Interviewer: The target is a CMP/dCMP-type deaminase domain-containing protein: MITVLSDAAWGARENAHLHGKTAVGAAALSAQGNMYSGCNVEHRFRAHDVHAEVNALTSMTAAGDGPAVAIVIAAARERFTPCGSCLDWIFELGGPDCLVSFQGQPGGPVETLRADELMPHYPC

The starting binder is this nanobody: EVQLVESGGGLVQPGGSLRLSCAASGFTFSTDVMSWVRQAPGKGLEWIGRIFPDGFVIYNPSLKSLVTISRDNSKNTLYLQMNSLRAEDTATYYCARYDMFRGRYDYWGQGTTVTVSS

Folding the sequences together gives this model.
């Protein structure tokens, strides 16, 4: 499942709308077995940025689908995790058992944790 | 040419078990998402589950406790194990390849019929 989602996440990343330098892609798998991808869409007022994770998850919701059971996040970085805001959205639209995966290059190593492993004291 | 051939259907008593197989050829089975889908007489298609190349399965929530999907990539074969069968499980069972990018099935087997009757 990770390879399928990661290919979609890297593909979606190519559509990123940037004011900064970092393009990010994401792909979510719903409990209904459907995939939703997204990219970061940055605003000139950076407080209004849409993160790739939020773009994918809200696209799932807009299609009437959910919850998310897994999400893969792709960016050209040595090491990263989702920010606290994106983890909050992953809890809201996925839940504590949602698998969160990170990949720093296409075909590279993938790190996977449950959302509740990334934020163990999240108030669910 | 892509071929999917189901086998293992037949008549089974309520409470019984059955294992269906799907032999795949003409494509790289080991990299594709595969699915089982069933159709009861006079009803629409009902997906059972989708299995990823690594063996991860996402099941139809209404069927999750009743079935197990597995694959053997070395044999290009997809499996469906069904237990505690009921009359309402009477259907034609299809093996299908699922295109995750397009969100649809692109190749189907001919199906194998399972009849659950006393």
């Amino acid at each position: 499942m990770i390879t399928v989602l990661s290919d979609a996440a890297w593909g979606a990343r190519e559509n990123a709308h940037l004011h900064g330098k970092t393009a990010v892609g994401a792909a979510a798998l719903s409990a209904q077995g459907n995939m939703y991808s997204g990219c970061n869409v940055e605003h000139r007022f950076r407080a209004h940025d849409v993160h790739a994770e939020v773009n994918a998850l809200t696209s799932m919701t807009a299609a009437g689908d959910g919850p998310a059971v897994a999400i893969v996040i792709a960016a050209a970085r040595e090491r990263f995790t989702p920010c606290g805001s994106c983890l909050d959205w992953i809890f809201e639209l996925g839940g504590p058992d949602c698998l969160v995966s990170f990949q720093g290059q296409p075909g590279g190593p993938v790190e996977t944790l449950r959302a509740d492993e990334l934020m163990p004291h999240y108030p669910c | 040419e892509v071929q999917l051939v189901e086998s293992g259907g037949g008549l089974v008593q309520p409470g019984g078990s059955l294992r269906l197989s799907c032999a795949a050829s003409g494509f790289t089975f080991s990299t594709d998402v595969m699915s089982w889908v069933r159709q009861a007489p006079g009803k629409g298609l009902e997906w059972i589950g989708r299995i990823f190349p690594d063996g991860f399965v996402i099941y139809n929530p209404s069927l999750k406790s009743l079935v197990t999907i597995s694959r053997d990539n070395s044999k290009n074969t997809l499996y469906l194990q069904m237990n505690s069968l009921r009359a309402e499980d009477t259907a034609t069972y299809y093996c299908a390849r699922y295109d995750m990018f397009r969100g649809r099935y692109d190749y189907w087997g001919q199906g194998t019929t399972v009849t659950v009757s006393s």

Where do they meet?

Designer: The site joins the target's Met1 and nearby helix to a strand-and-loop stretch from Leu29 to Tyr36. The binder covers it mainly with CDR2, helped by CDR3 and framework Trp47. Numbering is sequential along each chain, without an antibody scheme. All structures and changes in binding here are computed, not measured.

Interviewer: The first trial puts phenylalanine in place of the binder's Met100, which rests against target Val4 and Met35. Does binding improve over the start?

Designer: No, predicted binding declines sharply, and no reliable pose emerges. A rigid ring may be too bulky for this CDR3 position.

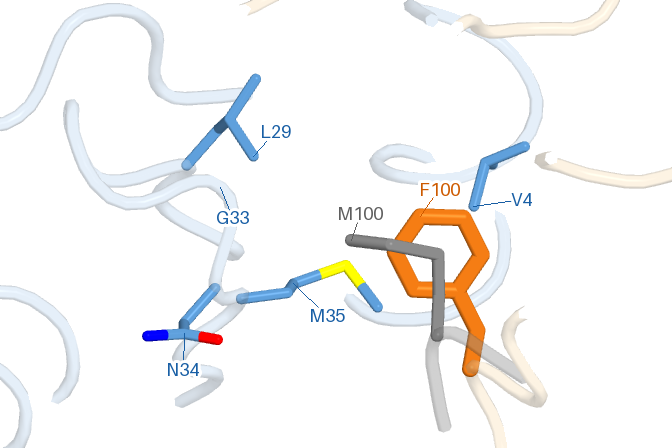
Phenylalanine (orange) in place of Met100 (gray), with target residues including Val4 and Met35 in blue. Dashes in these pictures mark polar contacts in a single prediction; some don't hold up in repeat predictions, and the text doesn't count them.

Interviewer: Take glycine in place of Val33 in CDR1 and lysine in place of Phe56 in CDR2. The valine grazes target Val4, and the ring lies against target Met1. Would this bind less well?

Designer: Yes, far less well in the prediction, with no dependable pose. Both substitutions remove hydrophobic surface, but neither can be blamed alone.

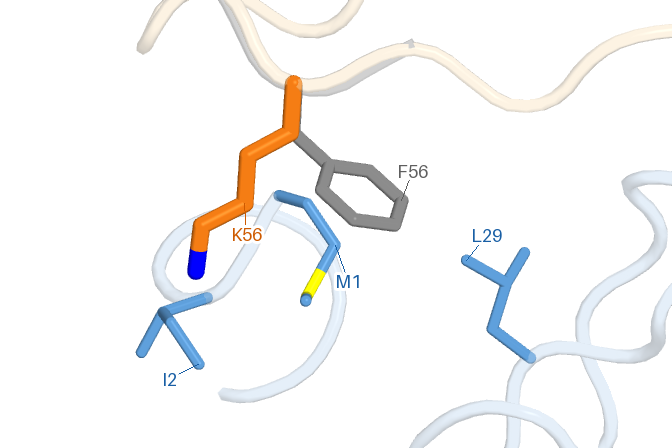
Lysine in place of Phe56, overlaid on the earlier pose, near target Met1 and Leu29.

Interviewer: In CDR2, Pro53 just brushes target Val4. Does glycine in its place reduce the hold?

Designer: Yes, the predicted hold is reduced, and the pose is uncertain. Glycine may loosen a loop that proline keeps in shape.

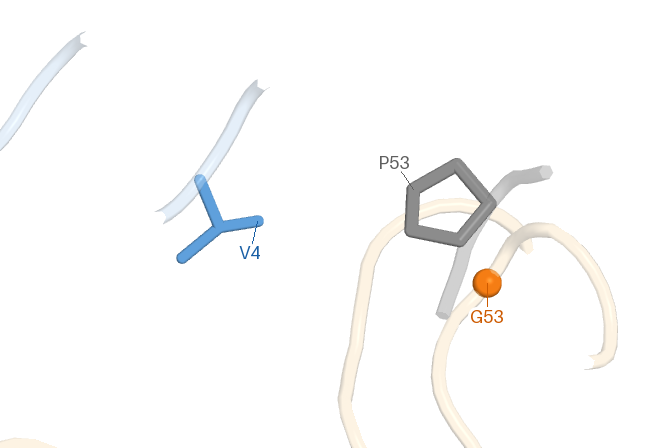
Glycine in place of Pro53, beside target Val4.

Interviewer: What happens with isoleucine in place of Phe56, which touches target Met1, plus tyrosine in place of Met100, which touches target Val4 and Met35?

Designer: Modelled binding gets much weaker, without a settled pose. That fits a ring crowding position 100, though either substitution could be responsible.

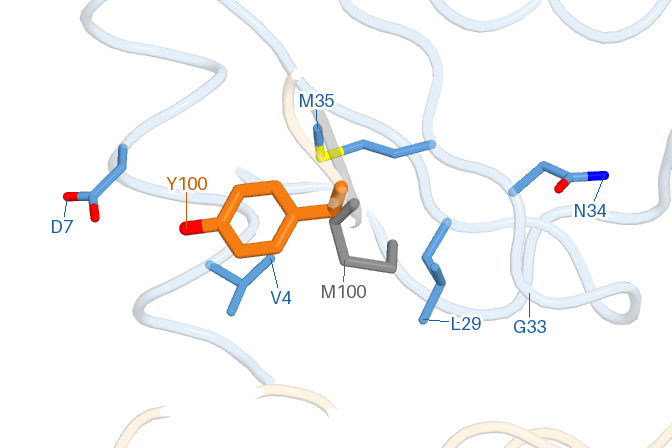
Tyrosine in place of Met100, near target Val4, Asp7 and Met35.

Interviewer: Does glycine in place of Met100, at that same Val4 and Met35 patch, improve binding?

Designer: No, computed binding falls steeply, leaving no clear pose. Removing the side chain probably leaves that hydrophobic patch uncovered.

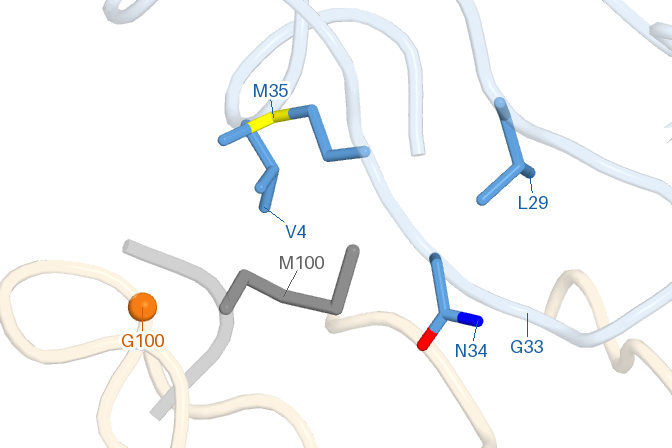
Glycine in place of Met100, overlaid on the earlier pose, near target Val4 and Met35.

Interviewer: Ile58 in CDR2 sits against target Leu29 and Gly33. Would a variant with glutamine there bind less well?

Designer: Yes, it is predicted to bind far less well, and its placement is unclear. A polar amide probably makes a poor partner for the leucine.

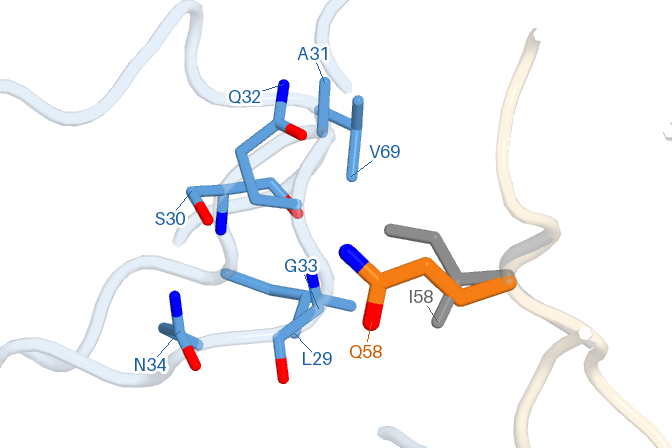
Glutamine in place of Ile58, overlaid on the earlier pose, near target Leu29 and Gly33.

Interviewer: Does isoleucine in place of Met100, against target Val4 and Met35, reduce the hold?

Designer: No, the predicted hold becomes firmer, making this the current lead. Isoleucine keeps both contacts, and binder Arg50 now also presses against target Gly33. A compact, branched side chain may fill the space with less flexibility to lose.

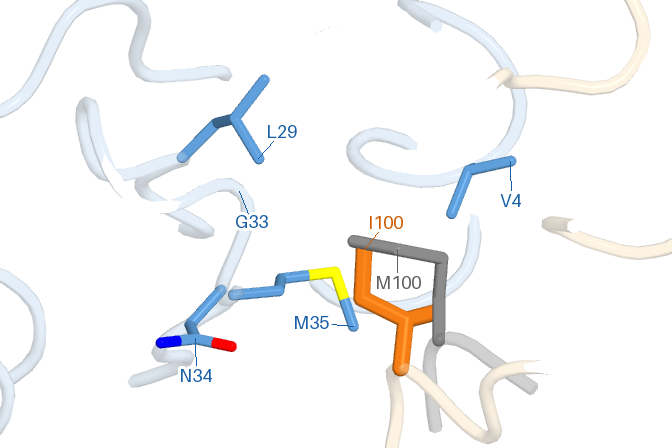
Isoleucine in place of Met100, near target Val4, Gly33 and Met35.

Interviewer: Tyr98 in CDR3 hydrogen-bonds to target Asn34. What happens with threonine in its place?

Designer: Predicted binding gets much weaker, with no trustworthy pose. Threonine also has a hydroxyl, but is probably too short to reach.

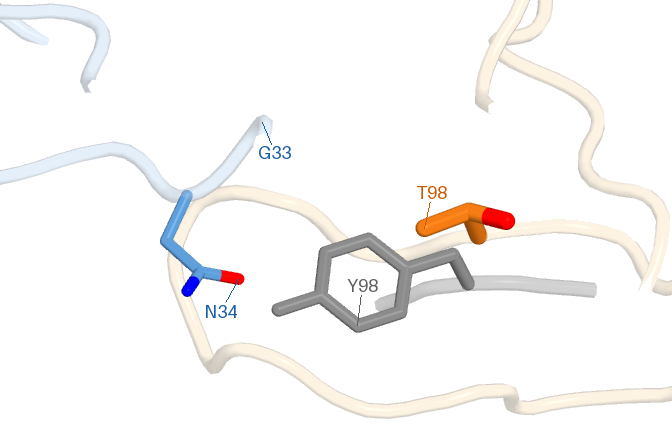
Threonine in place of Tyr98, near target Gly33 and Asn34.

Interviewer: Phe101 in CDR3 covers target Ala8 and Met35. Does serine in its place improve on the current lead?

Designer: No, predicted binding is on a par, so phenylalanine stays. Serine only skims target Met35, and binder Arg50 loses its hydrogen bond to the target's Gly33 backbone. The ring's contacts seem dispensable.

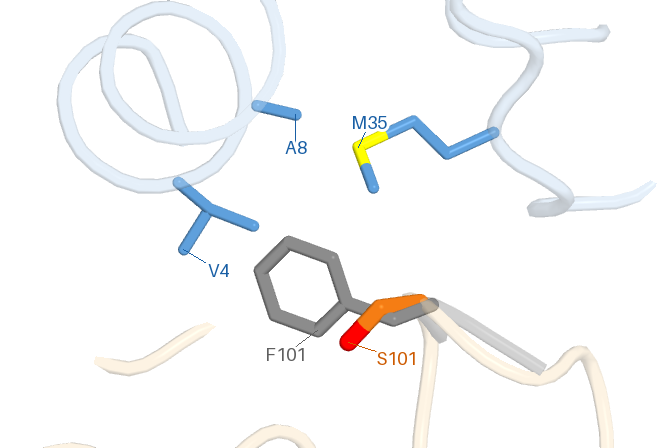
Serine in place of Phe101, near target Ala8 and Met35.

Interviewer: Asp54 in CDR2 hydrogen-bonds to the backbone of target Met1. Would the serine variant bind less well?

Designer: Yes, far less well by prediction, and the pose is unresolved. Aspartate's reach may matter, as may its negative charge near the target's amino terminus.

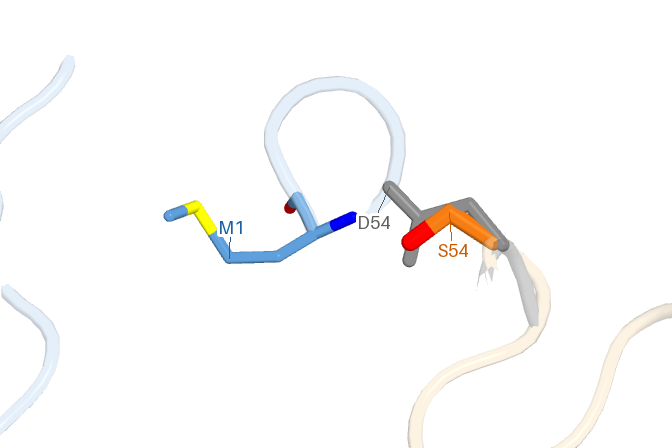
Serine in place of Asp54, overlaid on the earlier pose, beside target Met1.

Interviewer: Does leucine in place of Phe56, the ring against target Met1, reduce the hold?

Designer: Yes, the computed hold is greatly reduced, with no convincing pose. Leucine is hydrophobic too, so the methionine may need a broad aromatic face.

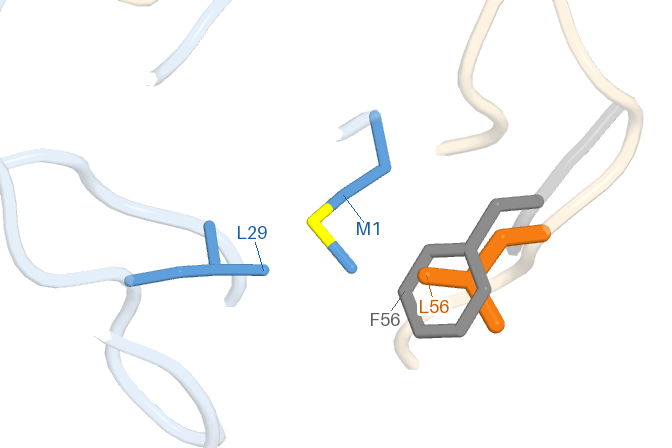
Leucine in place of Phe56, near target Met1 and Leu29.

Interviewer: What happens with serine in place of Asp32 in CDR1 and tyrosine in place of Phe101? The aspartate has no lasting target contact, while the ring meets target Ala8 and Met35.

Designer: Predicted binding improves, and both substitutions enter the current lead. Tyr101 keeps the ring's contacts, and Ser32 makes no steady one. The contacts don't explain the gain, and neither substitution can take sole credit.

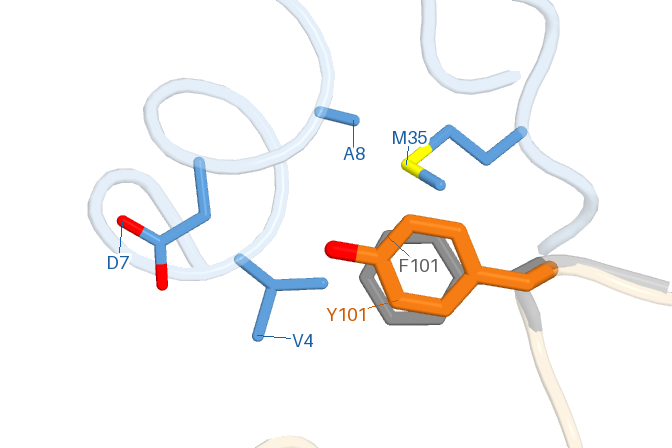
Tyrosine in place of Phe101, near target Asp7, Ala8 and Met35.

Interviewer: Gly103 in CDR3 has no consistent contact with the target. Does asparagine in its place improve binding?

Designer: Yes, modelled binding improves, and this becomes the current lead. Asn103 lies against target Asn34 and hydrogen-bonds to the target's Met35 backbone. Binder Ile100 also reaches Asn34, while binder Arg50 loses its hydrogen bond to that residue. The new backbone bond plausibly anchors CDR3 to the strand.

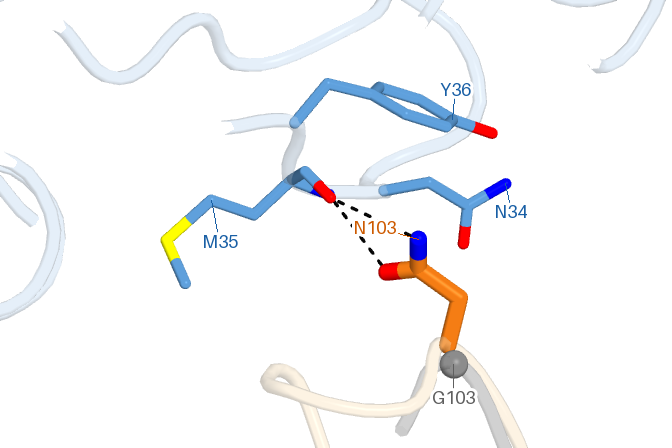
Asparagine in place of Gly103, near target Asn34, Met35 and Tyr36.

Interviewer: Phe52 in CDR2 nestles among target Met1, Val4 and Leu29. Would the tyrosine variant bind less well?

Designer: Yes, it is expected to bind far less well. Tyrosine keeps Met1 and Leu29 but loses Val4. It hydrogen-bonds to the target's Gly33 backbone, and binder Arg50 regains its bond to target Asn34. Those bonds apparently cannot repay the cost of fitting a hydroxyl into a hydrophobic cluster.

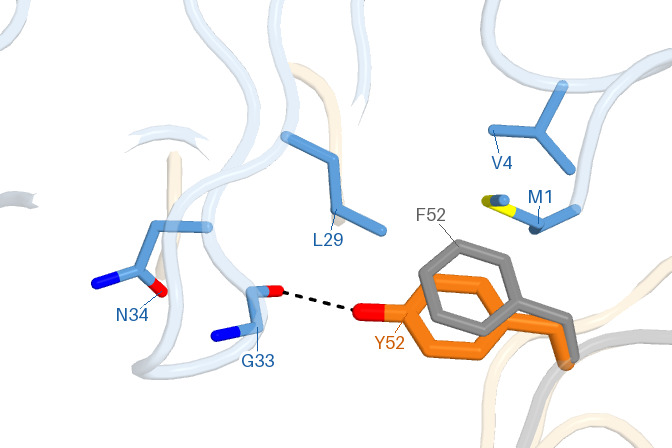
Tyrosine in place of Phe52, near target Met1, Val4, Leu29 and Gly33.

Interviewer: Does tyrosine in place of Ile58, which contacts target Leu29 and Gly33, reduce the hold?

Designer: Yes, the predicted hold drops sharply, and no firm pose appears. Taken with glutamine, this suggests the spot suits a compact, nonpolar side chain.

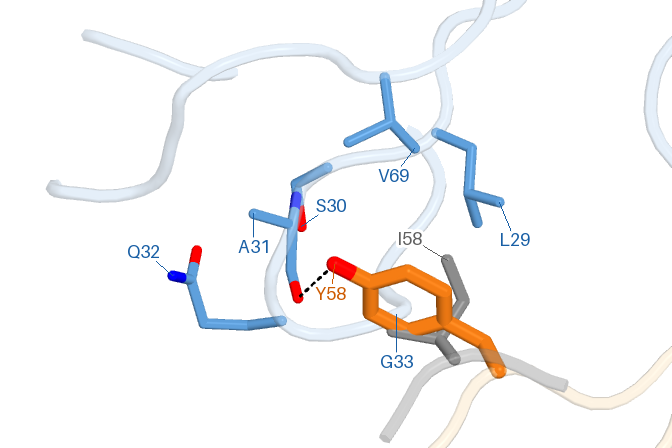
Tyrosine in place of Ile58, near target Leu29, Gly33 and Val69.

Interviewer: Binder Asn103 touches target Asn34 and bonds to the Met35 backbone. What happens with histidine in its place?

Designer: Computed binding gets weaker, so asparagine stays. Histidine keeps both interactions and adds target Tyr36. However, binder Ile100 loses target Asn34, and binder Arg50 trades its backbone bond to target Gly33 for simple packing. The larger ring may nudge its neighbours out of position.

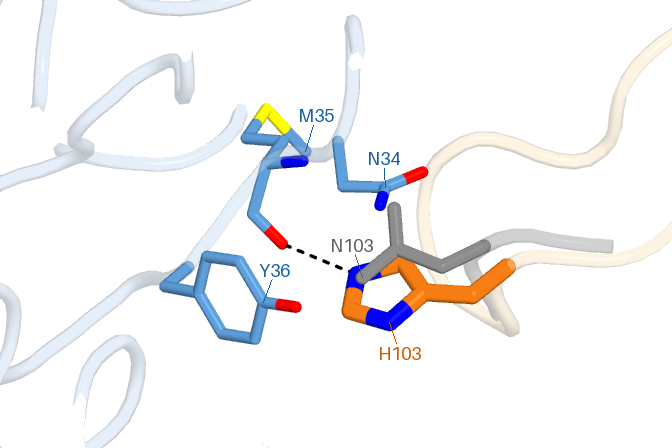
Histidine in place of Asn103, near target Asn34, Met35 and Tyr36.

Interviewer: Consider isoleucine in place of Phe56, which meets target Met1, with histidine in place of Ile58, which meets target Leu29 and Gly33. Does binding improve?

Designer: No, predicted binding declines greatly, and the pose is in doubt. Losing the aromatic face and adding polarity by the leucine could both contribute.

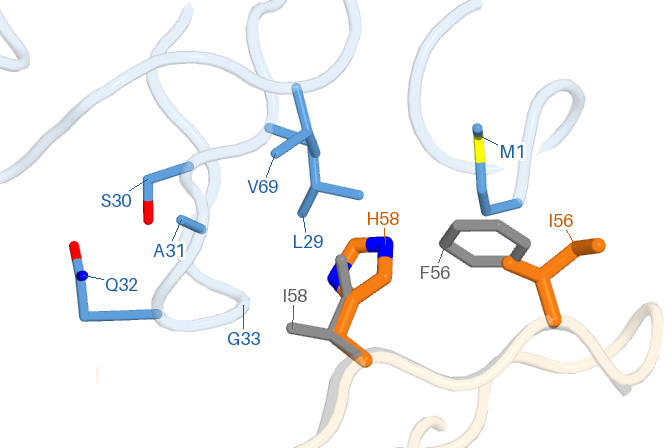
Isoleucine in place of Phe56 and histidine in place of Ile58, overlaid on the earlier pose, near target Met1, Leu29 and Gly33.

Interviewer: In the current lead, Pro53 rests against target Val4. Would a variant with tyrosine there bind less well?

Designer: Yes, far less well in the prediction. Tyrosine only grazes target Thr3 and Val4. Binder Ile100 loses its contact with Val4, while binder Tyr101 gains one. As with glycine, losing proline may alter the loop, and the bulk may add to the disturbance.

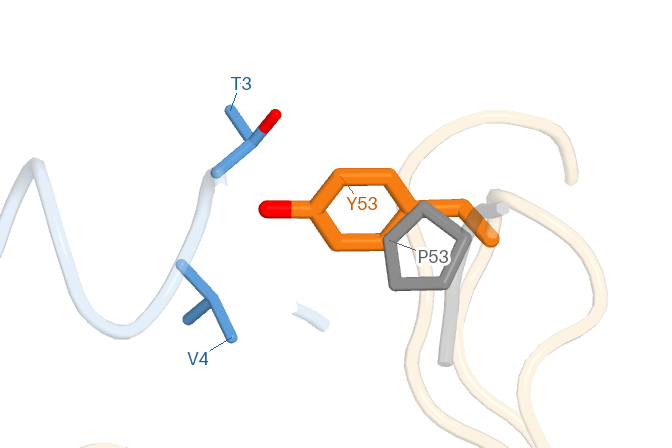
Tyrosine in place of Pro53, near target Thr3 and Val4.

Interviewer: Which design ranks best overall?

Designer: The one with serine in place of Asp32, isoleucine in place of Met100, tyrosine in place of Phe101 and asparagine in place of Gly103. It is predicted to bind far better than the start, with a confidently modelled interface.

Its sequence is: EVQLVESGGGLVQPGGSLRLSCAASGFTFSTSVMSWVRQAPGKGLEWIGRIFPDGFVIYNPSLKSLVTISRDNSKNTLYLQMNSLRAEDTATYYCARYDIYRNRYDYWGQGTTVTVSS

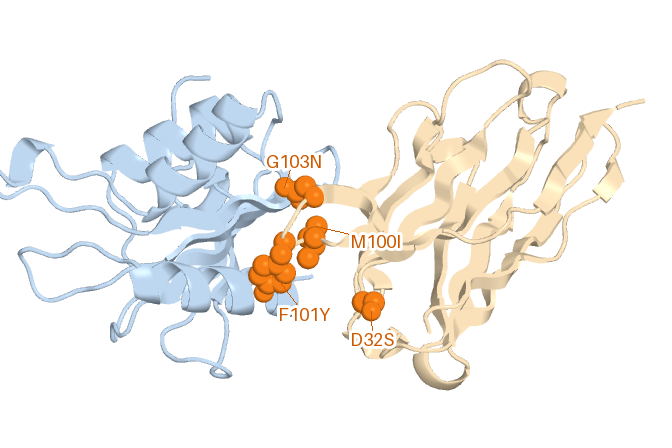
The whole final complex, with the target pale blue, the binder pale orange and side chains that differ from the start as orange spheres.

Interviewer: What does this target want from a binder?

Designer: The predictions favor a closely fitted hydrophobic cover over target Met1, Val4, Leu29 and Met35. On the binder, that means phenylalanines at 52 and 56, proline at 53, and compact isoleucines at 58 and 100.

Around that core, they favor hydrogen bonds from binder Asp54 to the target's Met1 backbone, from Tyr98 to target Asn34, and from Asn103 to the target's Met35 backbone. Binder Arg50 bonds to the backbone of target Gln32 and Gly33, and binder Trp47 leans on that glutamine, though neither is varied here. Binder position 101 is more forgiving and tolerates serine.

They disfavor a ring or glycine at 100, a polar or bulky residue at 58, a hydroxyl on the ring at 52, loss of the proline at 53 or the aromatic ring at 56, and shorter side chains at 54 and 98. An added hydrogen bond appears to help only when the surrounding packing survives.